Scientist: A tryptophan sits on one helix of this site, in a surface rich in charged residues. The target is a 4'-phosphopantetheinyl transferase superfamily protein from Solirubrobacter.

Its sequence is: MNVLLIEGPDPAALRARARTLGGQSRSYCAPYAVVAFHDGPVGVDIERVVDCDDRFAASITTPSERVPRDAAEIISLWSSKEALAKALGDAVAYDPRRLESPAAWRNGVNGAWHAQALTLPDGFRGWVCWR

The starting minibinder is: DIAEEIKKKLEEIKKNPSSADAVDEAKVLAKKLPNSSDLIQQLFRLKRIANAYDEADTDEEKEKLGVKLDELYEKALSLLRKIRKEERRRRRRR

In silico complex, binder last:
């Protein structure tokens, strides 16, 4: 499993470049794109950190998860669930209140599943999940 | 008018899903509005469907995602109208 970060000022060109790389999962957050390569299920996500209130933070946590208060932590939690949902094939319909964040997995592993926070420029958070 | 700027960004996304960066701009603008958490959550979902639409391989999948995109667009507009109505009420009470 490998993830590439690419950068470009024109969103359409950035998407074309990301598609040309031939990865199995892609995510965009201008001026960046992330592309994941894996032989098997994989999902990748990148998000810009924005301030979110406690209602939003609660709306993306399960009853057993601690509700994050810091903007970067809130967006990281959201991104981790988006990446996992993509890897599971259900990114459109999943409910973040019923999906445990892979950030809680010991050593980034849960059975055959792996998860990792991406190393990204300041102001961005992202995750990759694969099997 | 922040709400009007957000509406323009939503219209860009509806016309051209490849403009999903307009969603990121809309999120930044939405944070400047009070009680915008539901709208911001909706904007995260809208971005995801718009990106999936842009990357879909078949006309069948694009059509399904287009229906979902329209649903999310209308829900985002509804939430934005609710925020604008609340803002007008607060200003009149002052």
């Amino acid at each position: 499993m490998n993830v590439l970060l690419i950068e470009g000022p024109d969103p359409a060109a950035l998407r074309a470049r990301a598609r040309t790389l031939g990865g199995q999962s892609r995510s965009y957050c201008a001026p960046y794109a992330v592309v994941a390569f894996h032989d098997g299920p994989v999902g990748v996500d990148i998000e810009r950190v924005v301030d979110c209130d406690d209602r939003f933070a609660a709306s993306i946590t399960t009853p057993s998860e601690r509700v994050p208060r810091d903007a970067a932590e809130i967006i990281s939690l959201w991104s981790s669930k988006e990446a996992l949902a993509k890897a599971l094939g259900d990114a459109v319909a999943y409910d973040p209140r019923r999906l445990e964040s892979p950030a809680a997995w010991r050593n980034g592993v849960n059975g055959a599943w792996h998860a990792q926070a991406l190393t990204l420029p300041d102001g961005f958070r992202g995750w990759v999940c694969w099997r | 008018d922040i709400a009007e700027e957000i509406k323009k960004k939503l219209e860009e996304i509806k016309k051209n899903p490849s403009s999903a960066d307009a969603v990121d701009e809309a999120k930044v603008l939405a944070k400047k509005l009070p009680n915008s958490s539901d709208l911001i959550q909706q904007l995260f979902r809208l971005k995801r469907i718009a990106n999936a639409y842009d990357e879909a391989d078949t006309d069948e999948e694009k059509e399904k995602l287009g229906v979902k995109l329209d649903e999310l667009y209308e829900k985002a507009l509804s939430l934005l109208r609710k925020i604008r109505k609340e803002e007008r009420r607060r200003r009149r009470r002052r």

Colleague: All the structures and outcomes we discuss are computed, and none is measured.

Scientist: What does Ile40Lys do to the binder?

Colleague: It is predicted to diminish binding. Ile40, on helix 3, has no stable target contact, and lysine only grazes the target's Asp51 and Cys52. Binder Gln41 gains a hydrogen bond to target Ser59, but the new charge may lack a good partner.

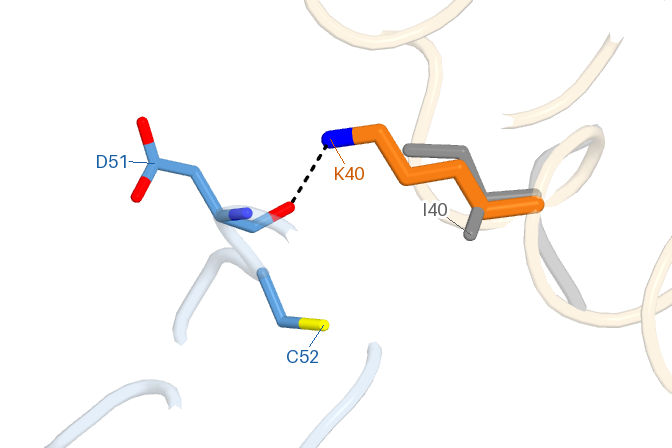
Ile40Lys near target Asp51 and Cys52, with the old side chain gray, the new one orange and target residues blue. Here and below, any dashes link polar atoms that lie close in one sampled model; the description keeps to bonds found in a majority of the models.

Scientist: And Gln41Leu, next door?

Colleague: It scores about level with the start. Leucine keeps glutamine's contact with target Phe56 and adds Trp78, while binder Arg48 leaves target Ala91. Gain and loss may cancel.

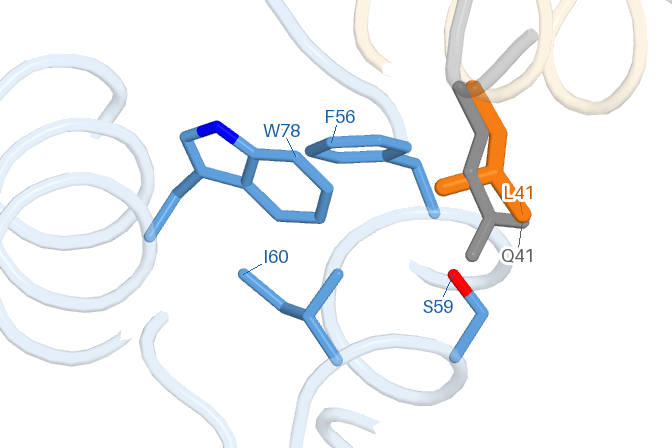
Gln41Leu with target Phe56, Ser59, Ile60 and Trp78.

Scientist: What about Asp21Met + Phe44Tyr + Asp54Trp?

Colleague: Expect a weaker binder. Position 21 shifts from target Pro11 to Ala30. Tyrosine keeps phenylalanine's contacts with target Phe56 and Trp78 but loses Ile75. Tryptophan rests against target Arg15, giving up aspartate's salt bridges to Arg15 and Arg19. Any of these could be responsible, and the start remains the running best.

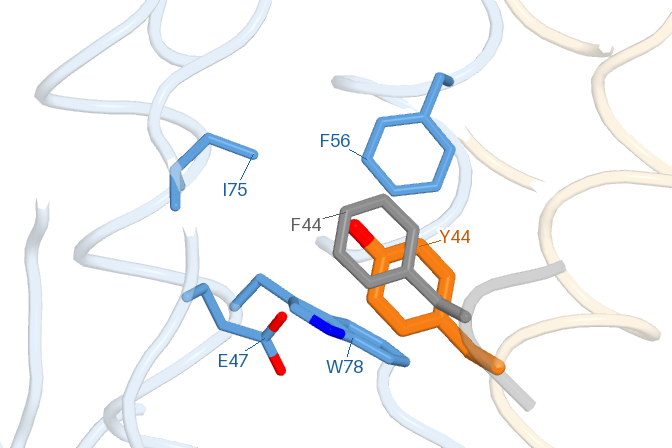
Phe44Tyr with target Glu47, Phe56, Ile75 and Trp78.

Scientist: How does Lys31Ser fare?

Colleague: It scores far above the start and becomes the running best. Lys31, on helix 2, lies against target Asp51 and hydrogen-bonds to its backbone; serine keeps only the touch. The contacts don't explain the gain, though a short side chain may fit this loop more easily.

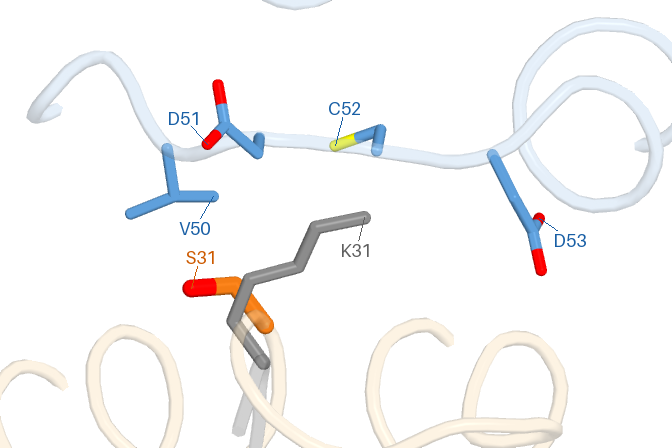
Lys31Ser beside target Val50, Asp51, Cys52 and Asp53.

Scientist: With serine in place, what does Asn51Glu do?

Colleague: It is predicted to boost binding and is carried forward. The binder's asparagine, on helix 3, hydrogen-bonds to target Arg15. Glutamate instead bonds to the target's Ser27 and Tyr28 backbone and forms a salt bridge with Lys86, which probably outweighs the nearby negative charge of Asp45. Binder Asp54 also trades its salt bridge with target Arg15 for one with Arg26.

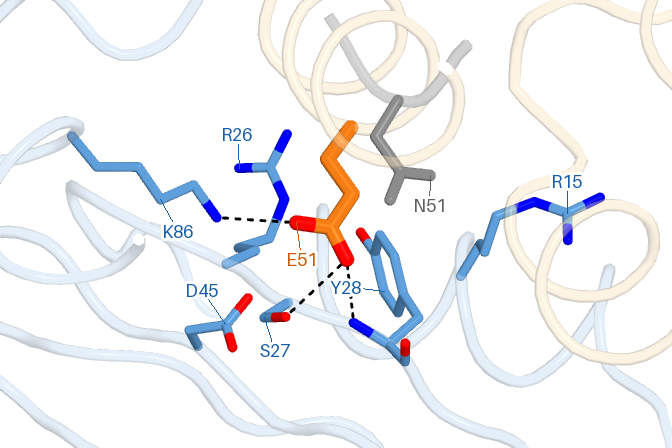
Asn51Glu among target Arg15, Arg26, Ser27, Tyr28, Asp45 and Lys86.

Scientist: And Phe44Arg?

Colleague: That design scores far below the running best. Phenylalanine nestles among the target's Glu47, Phe56, Ile75 and Trp78, whereas arginine retains only Phe56 and Trp78. A flexible, charged side chain probably fills this largely hydrophobic pocket poorly.

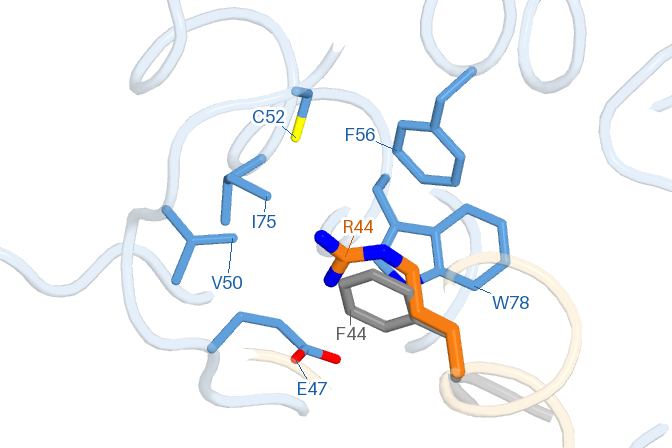
Phe44Arg with target Glu47, Phe56, Ile75 and Trp78.

Scientist: What comes of Asp24Asn + Ile40Lys + Asp70Glu?

Colleague: This is expected to be a stronger binder, and all three are kept. Asp24, on helix 2, sits close to the like charge of target Glu47. Neutral asparagine removes that repulsion, touches target Cys29 and hydrogen-bonds to the Tyr28 backbone. Lys40 keeps the contact isoleucine now has with target Phe56 and bonds to the Asp51 backbone. Position 70 has no lasting contact either way. Binder Asp21 and Ser31 also gain bonds to the backbones of target Ala30 and Asp51, respectively.

Scientist: Yet Ile40Lys alone scores below the start.

Colleague: Its surroundings differ now, so it may help here or simply be carried by the others. No single replacement can take the credit.

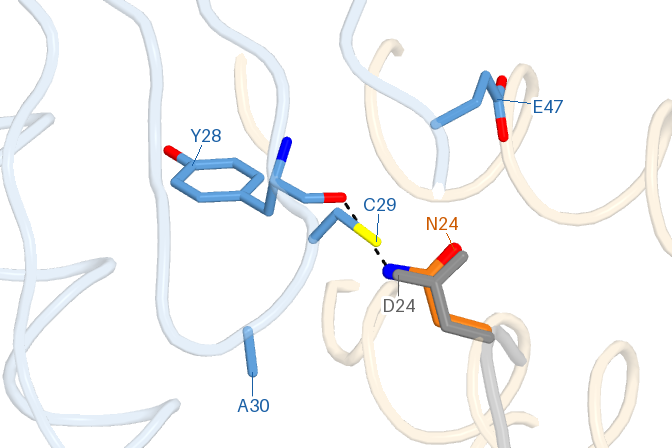
Asp24Asn with target Tyr28, Cys29, Ala30 and Glu47.

Scientist: What about Asp21Ser on that design?

Colleague: It is predicted to diminish binding. Aspartate touches target Pro11 and Ala30 and hydrogen-bonds to the Ala30 backbone. Serine keeps only Pro11, perhaps being too short to bridge them, and binder Ser31 loses its bond to target Asp51.

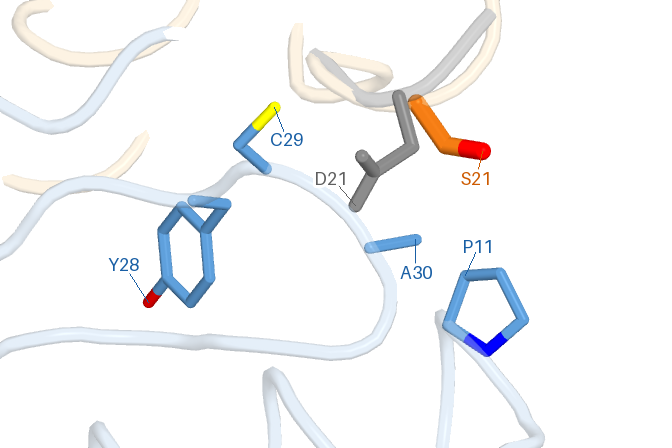
Asp21Ser with target Pro11, Tyr28, Cys29 and Ala30.

Scientist: And Glu25Asp + Arg45Phe + Glu55Gln?

Colleague: Predicted binding is essentially unchanged, so the running best stays. Position 25 makes no steady contact. Arg45 only brushes target Trp78, while phenylalanine settles against it and Pro96. Gln55 keeps glutamate's bond to the target's Arg26 backbone and adds one to the Gln24 backbone. However, binder Asp54 loses target Arg15 and Ser31 loses its hydrogen bond, possibly offsetting those gains.

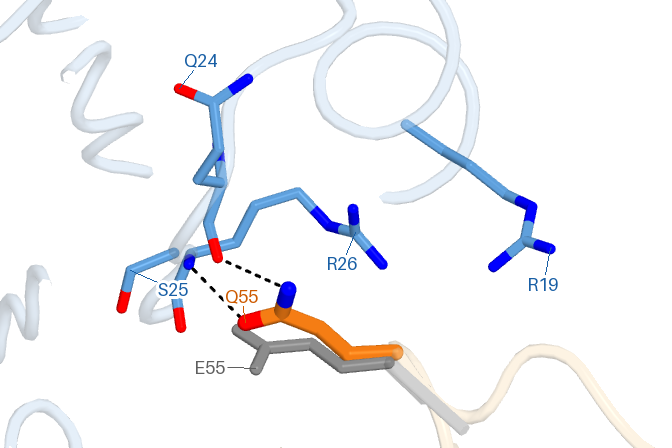
Glu55Gln with target Arg19, Gln24, Ser25 and Arg26.

Scientist: Does Asp54Glu matter, given that it keeps the charge?

Colleague: Yes, it scores below the running best. Asp54, on helix 3, forms salt bridges with the target's Arg15, Arg19 and Arg26, hydrogen-bonds to Tyr28, and bonds to Arg19 and Arg26 through backbone atoms. Glutamate holds Arg15 and Arg19 but loses the rest, although binder Glu55 picks up Arg26. The extra methylene seems to spoil a close fit.

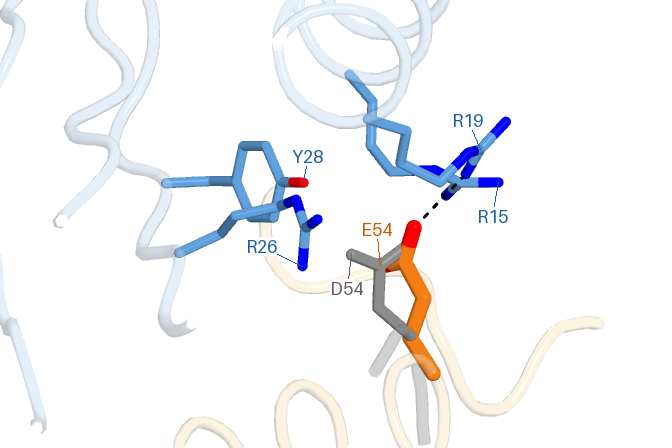
Asp54Glu with target Arg15, Arg19, Arg26 and Tyr28.

Scientist: How about Asp21Ser + Lys40Leu + Ile49Thr?

Colleague: The prediction is a weaker binder. Ser21 again loses target Ala30. Leu40 stays against target Phe56 but cannot make lysine's bond to the Asp51 backbone. Ile49 leans on target Val92, which the smaller, more polar threonine hardly reaches. Asp21Ser scores lower on its own, so the cost of the other two is uncertain.

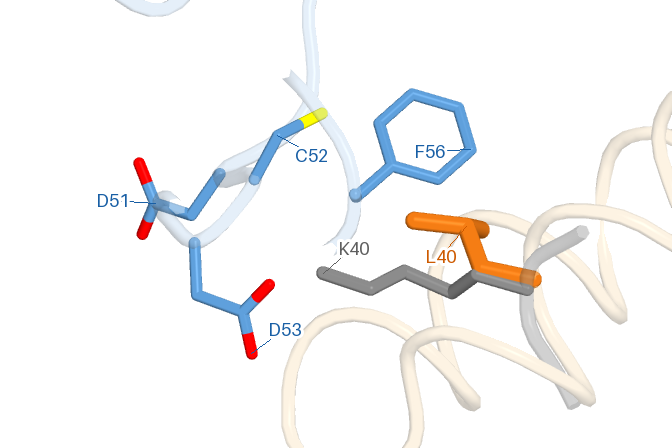
Lys40Leu with target Asp51, Cys52, Asp53 and Phe56.

Scientist: What does Arg81Glu do?

Colleague: It scores about the same as the running best and is not kept. Neither side chain at this helix 4 position engages the target, which probably explains why reversing the charge matters so little.

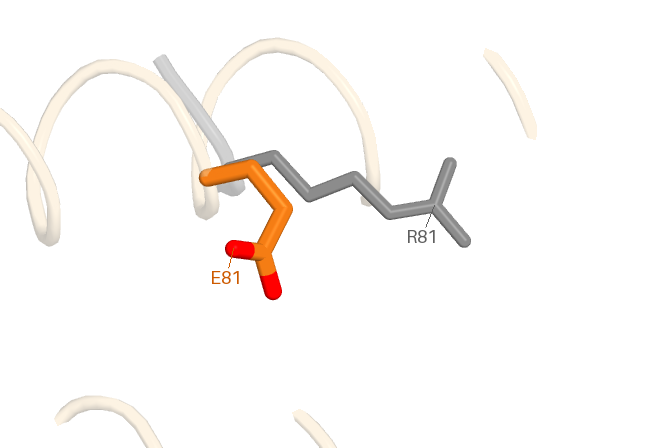
Arg81Glu, with no target residue near enough to draw.

Scientist: And Arg94Gln?

Colleague: Predicted binding holds steady, and arginine stays. This is the binder's very end, where neither residue has a persistent target contact.

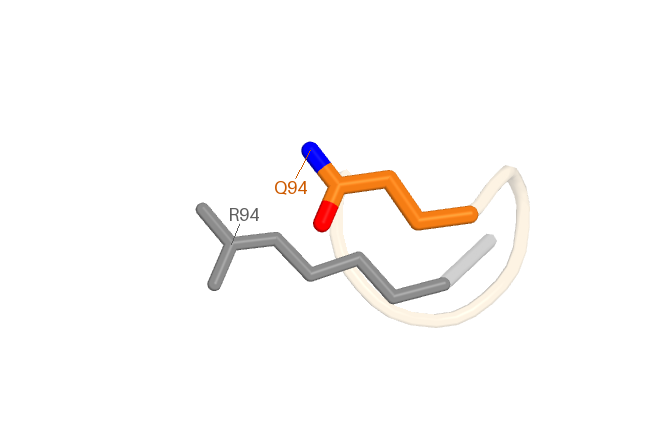
Arg94Gln, with no target residue within drawing range.

Scientist: What happens with Asp21Ser + Glu55Gln + Gly66Ala?

Colleague: Together they are predicted to diminish binding. Ser21 gives up target Ala30 once more. Gln55 preserves the bond to the target's Arg26 backbone and lies along Ser25 and Arg26, while position 66, on helix 4, stays out of contact. Asp21Ser is the likeliest cause, given its result alone.

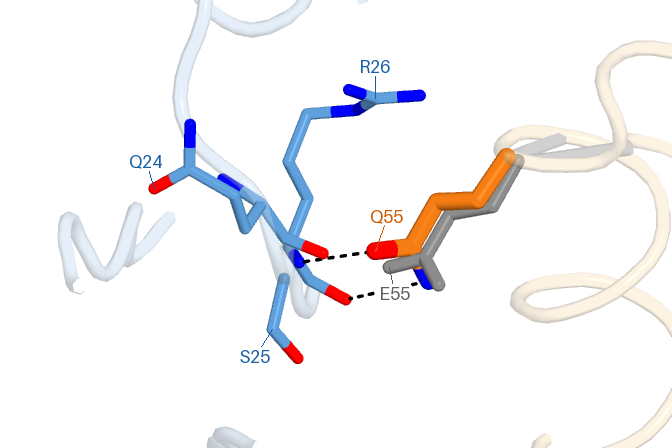
Glu55Gln with target Gln24, Ser25 and Arg26.

Scientist: And Pro34Lys?

Colleague: It scores roughly level with the running best, which stays. In this binder loop, neither proline nor lysine makes a steady target contact.

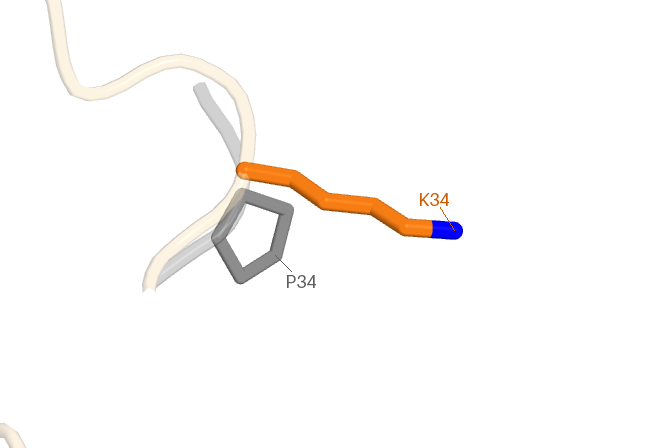
Pro34Lys, with no target residue close enough to show.

Scientist: How does Phe44Leu fare?

Colleague: It is expected to be a much weaker binder. Like arginine and tyrosine, leucine touches target Phe56 and Trp78 but misses Ile75. Elsewhere, binder Gln41 loses target Ser59 and Ser31 loses its hydrogen bond. Hydrophobicity alone seems insufficient; the pocket appears to suit the size and shape of the phenyl ring.

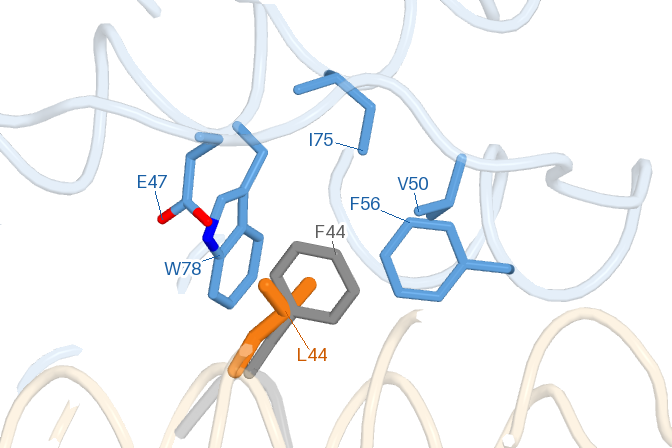
Phe44Leu with target Glu47, Val50, Phe56, Ile75 and Trp78.

Scientist: And Ala20Leu?

Colleague: It scores below the running best. Alanine, on helix 2, just skims target Tyr28, and leucine makes fuller contact. But binder Asp21 loses target Ala30, and Ser31 loses its bond to target Asp51. The added bulk may nudge the helix out of position.

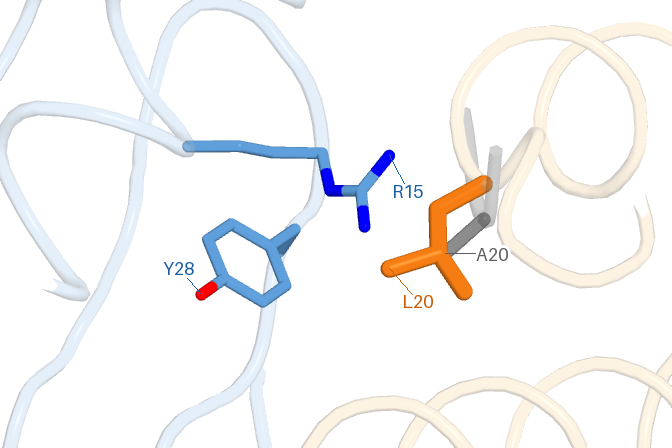
Ala20Leu with target Arg15 and Tyr28.

Scientist: Which design is best overall?

Colleague: The one carrying Asp24Asn + Lys31Ser + Ile40Lys + Asn51Glu + Asp70Glu. It scores far above the start, and its interface is predicted with confidence.

Its sequence is: DIAEEIKKKLEEIKKNPSSADAVNEAKVLASKLPNSSDLKQQLFRLKRIAEAYDEADTDEEKEKLGVKLEELYEKALSLLRKIRKEERRRRRRR

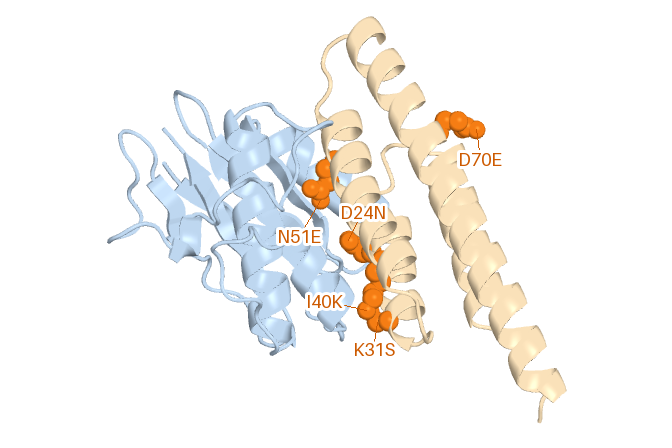
The final complex, with the target pale blue, the binder pale orange and side chains that differ from the start as orange spheres.

Scientist: So what does this target want from a binder?

Colleague: On helix 3, the predictions favor phenylalanine at 44, against the target's Phe56, Ile75 and Trp78. They favor glutamate at 51, reaching target Ser27 and Lys86, and aspartate at 54, among target Arg15, Arg19 and Arg26. The binder's Asp38, Lys47 and Arg48 add salt bridges to the target's Arg55, Glu47 and Glu82, respectively, though no replacement tests them.

On helix 2, they favor a small serine at 31 and aspartate at 21, bonded to the target's Ala30 backbone. Asparagine at 24 and lysine at 40 also bond to target backbone, but are supported only in combination.

They argue against arginine or leucine at 44, a longer acid at 54, serine at 21 and leucine's bulk at 20. Replacements away from the interface, at 34, 81 and 94, make little predicted difference.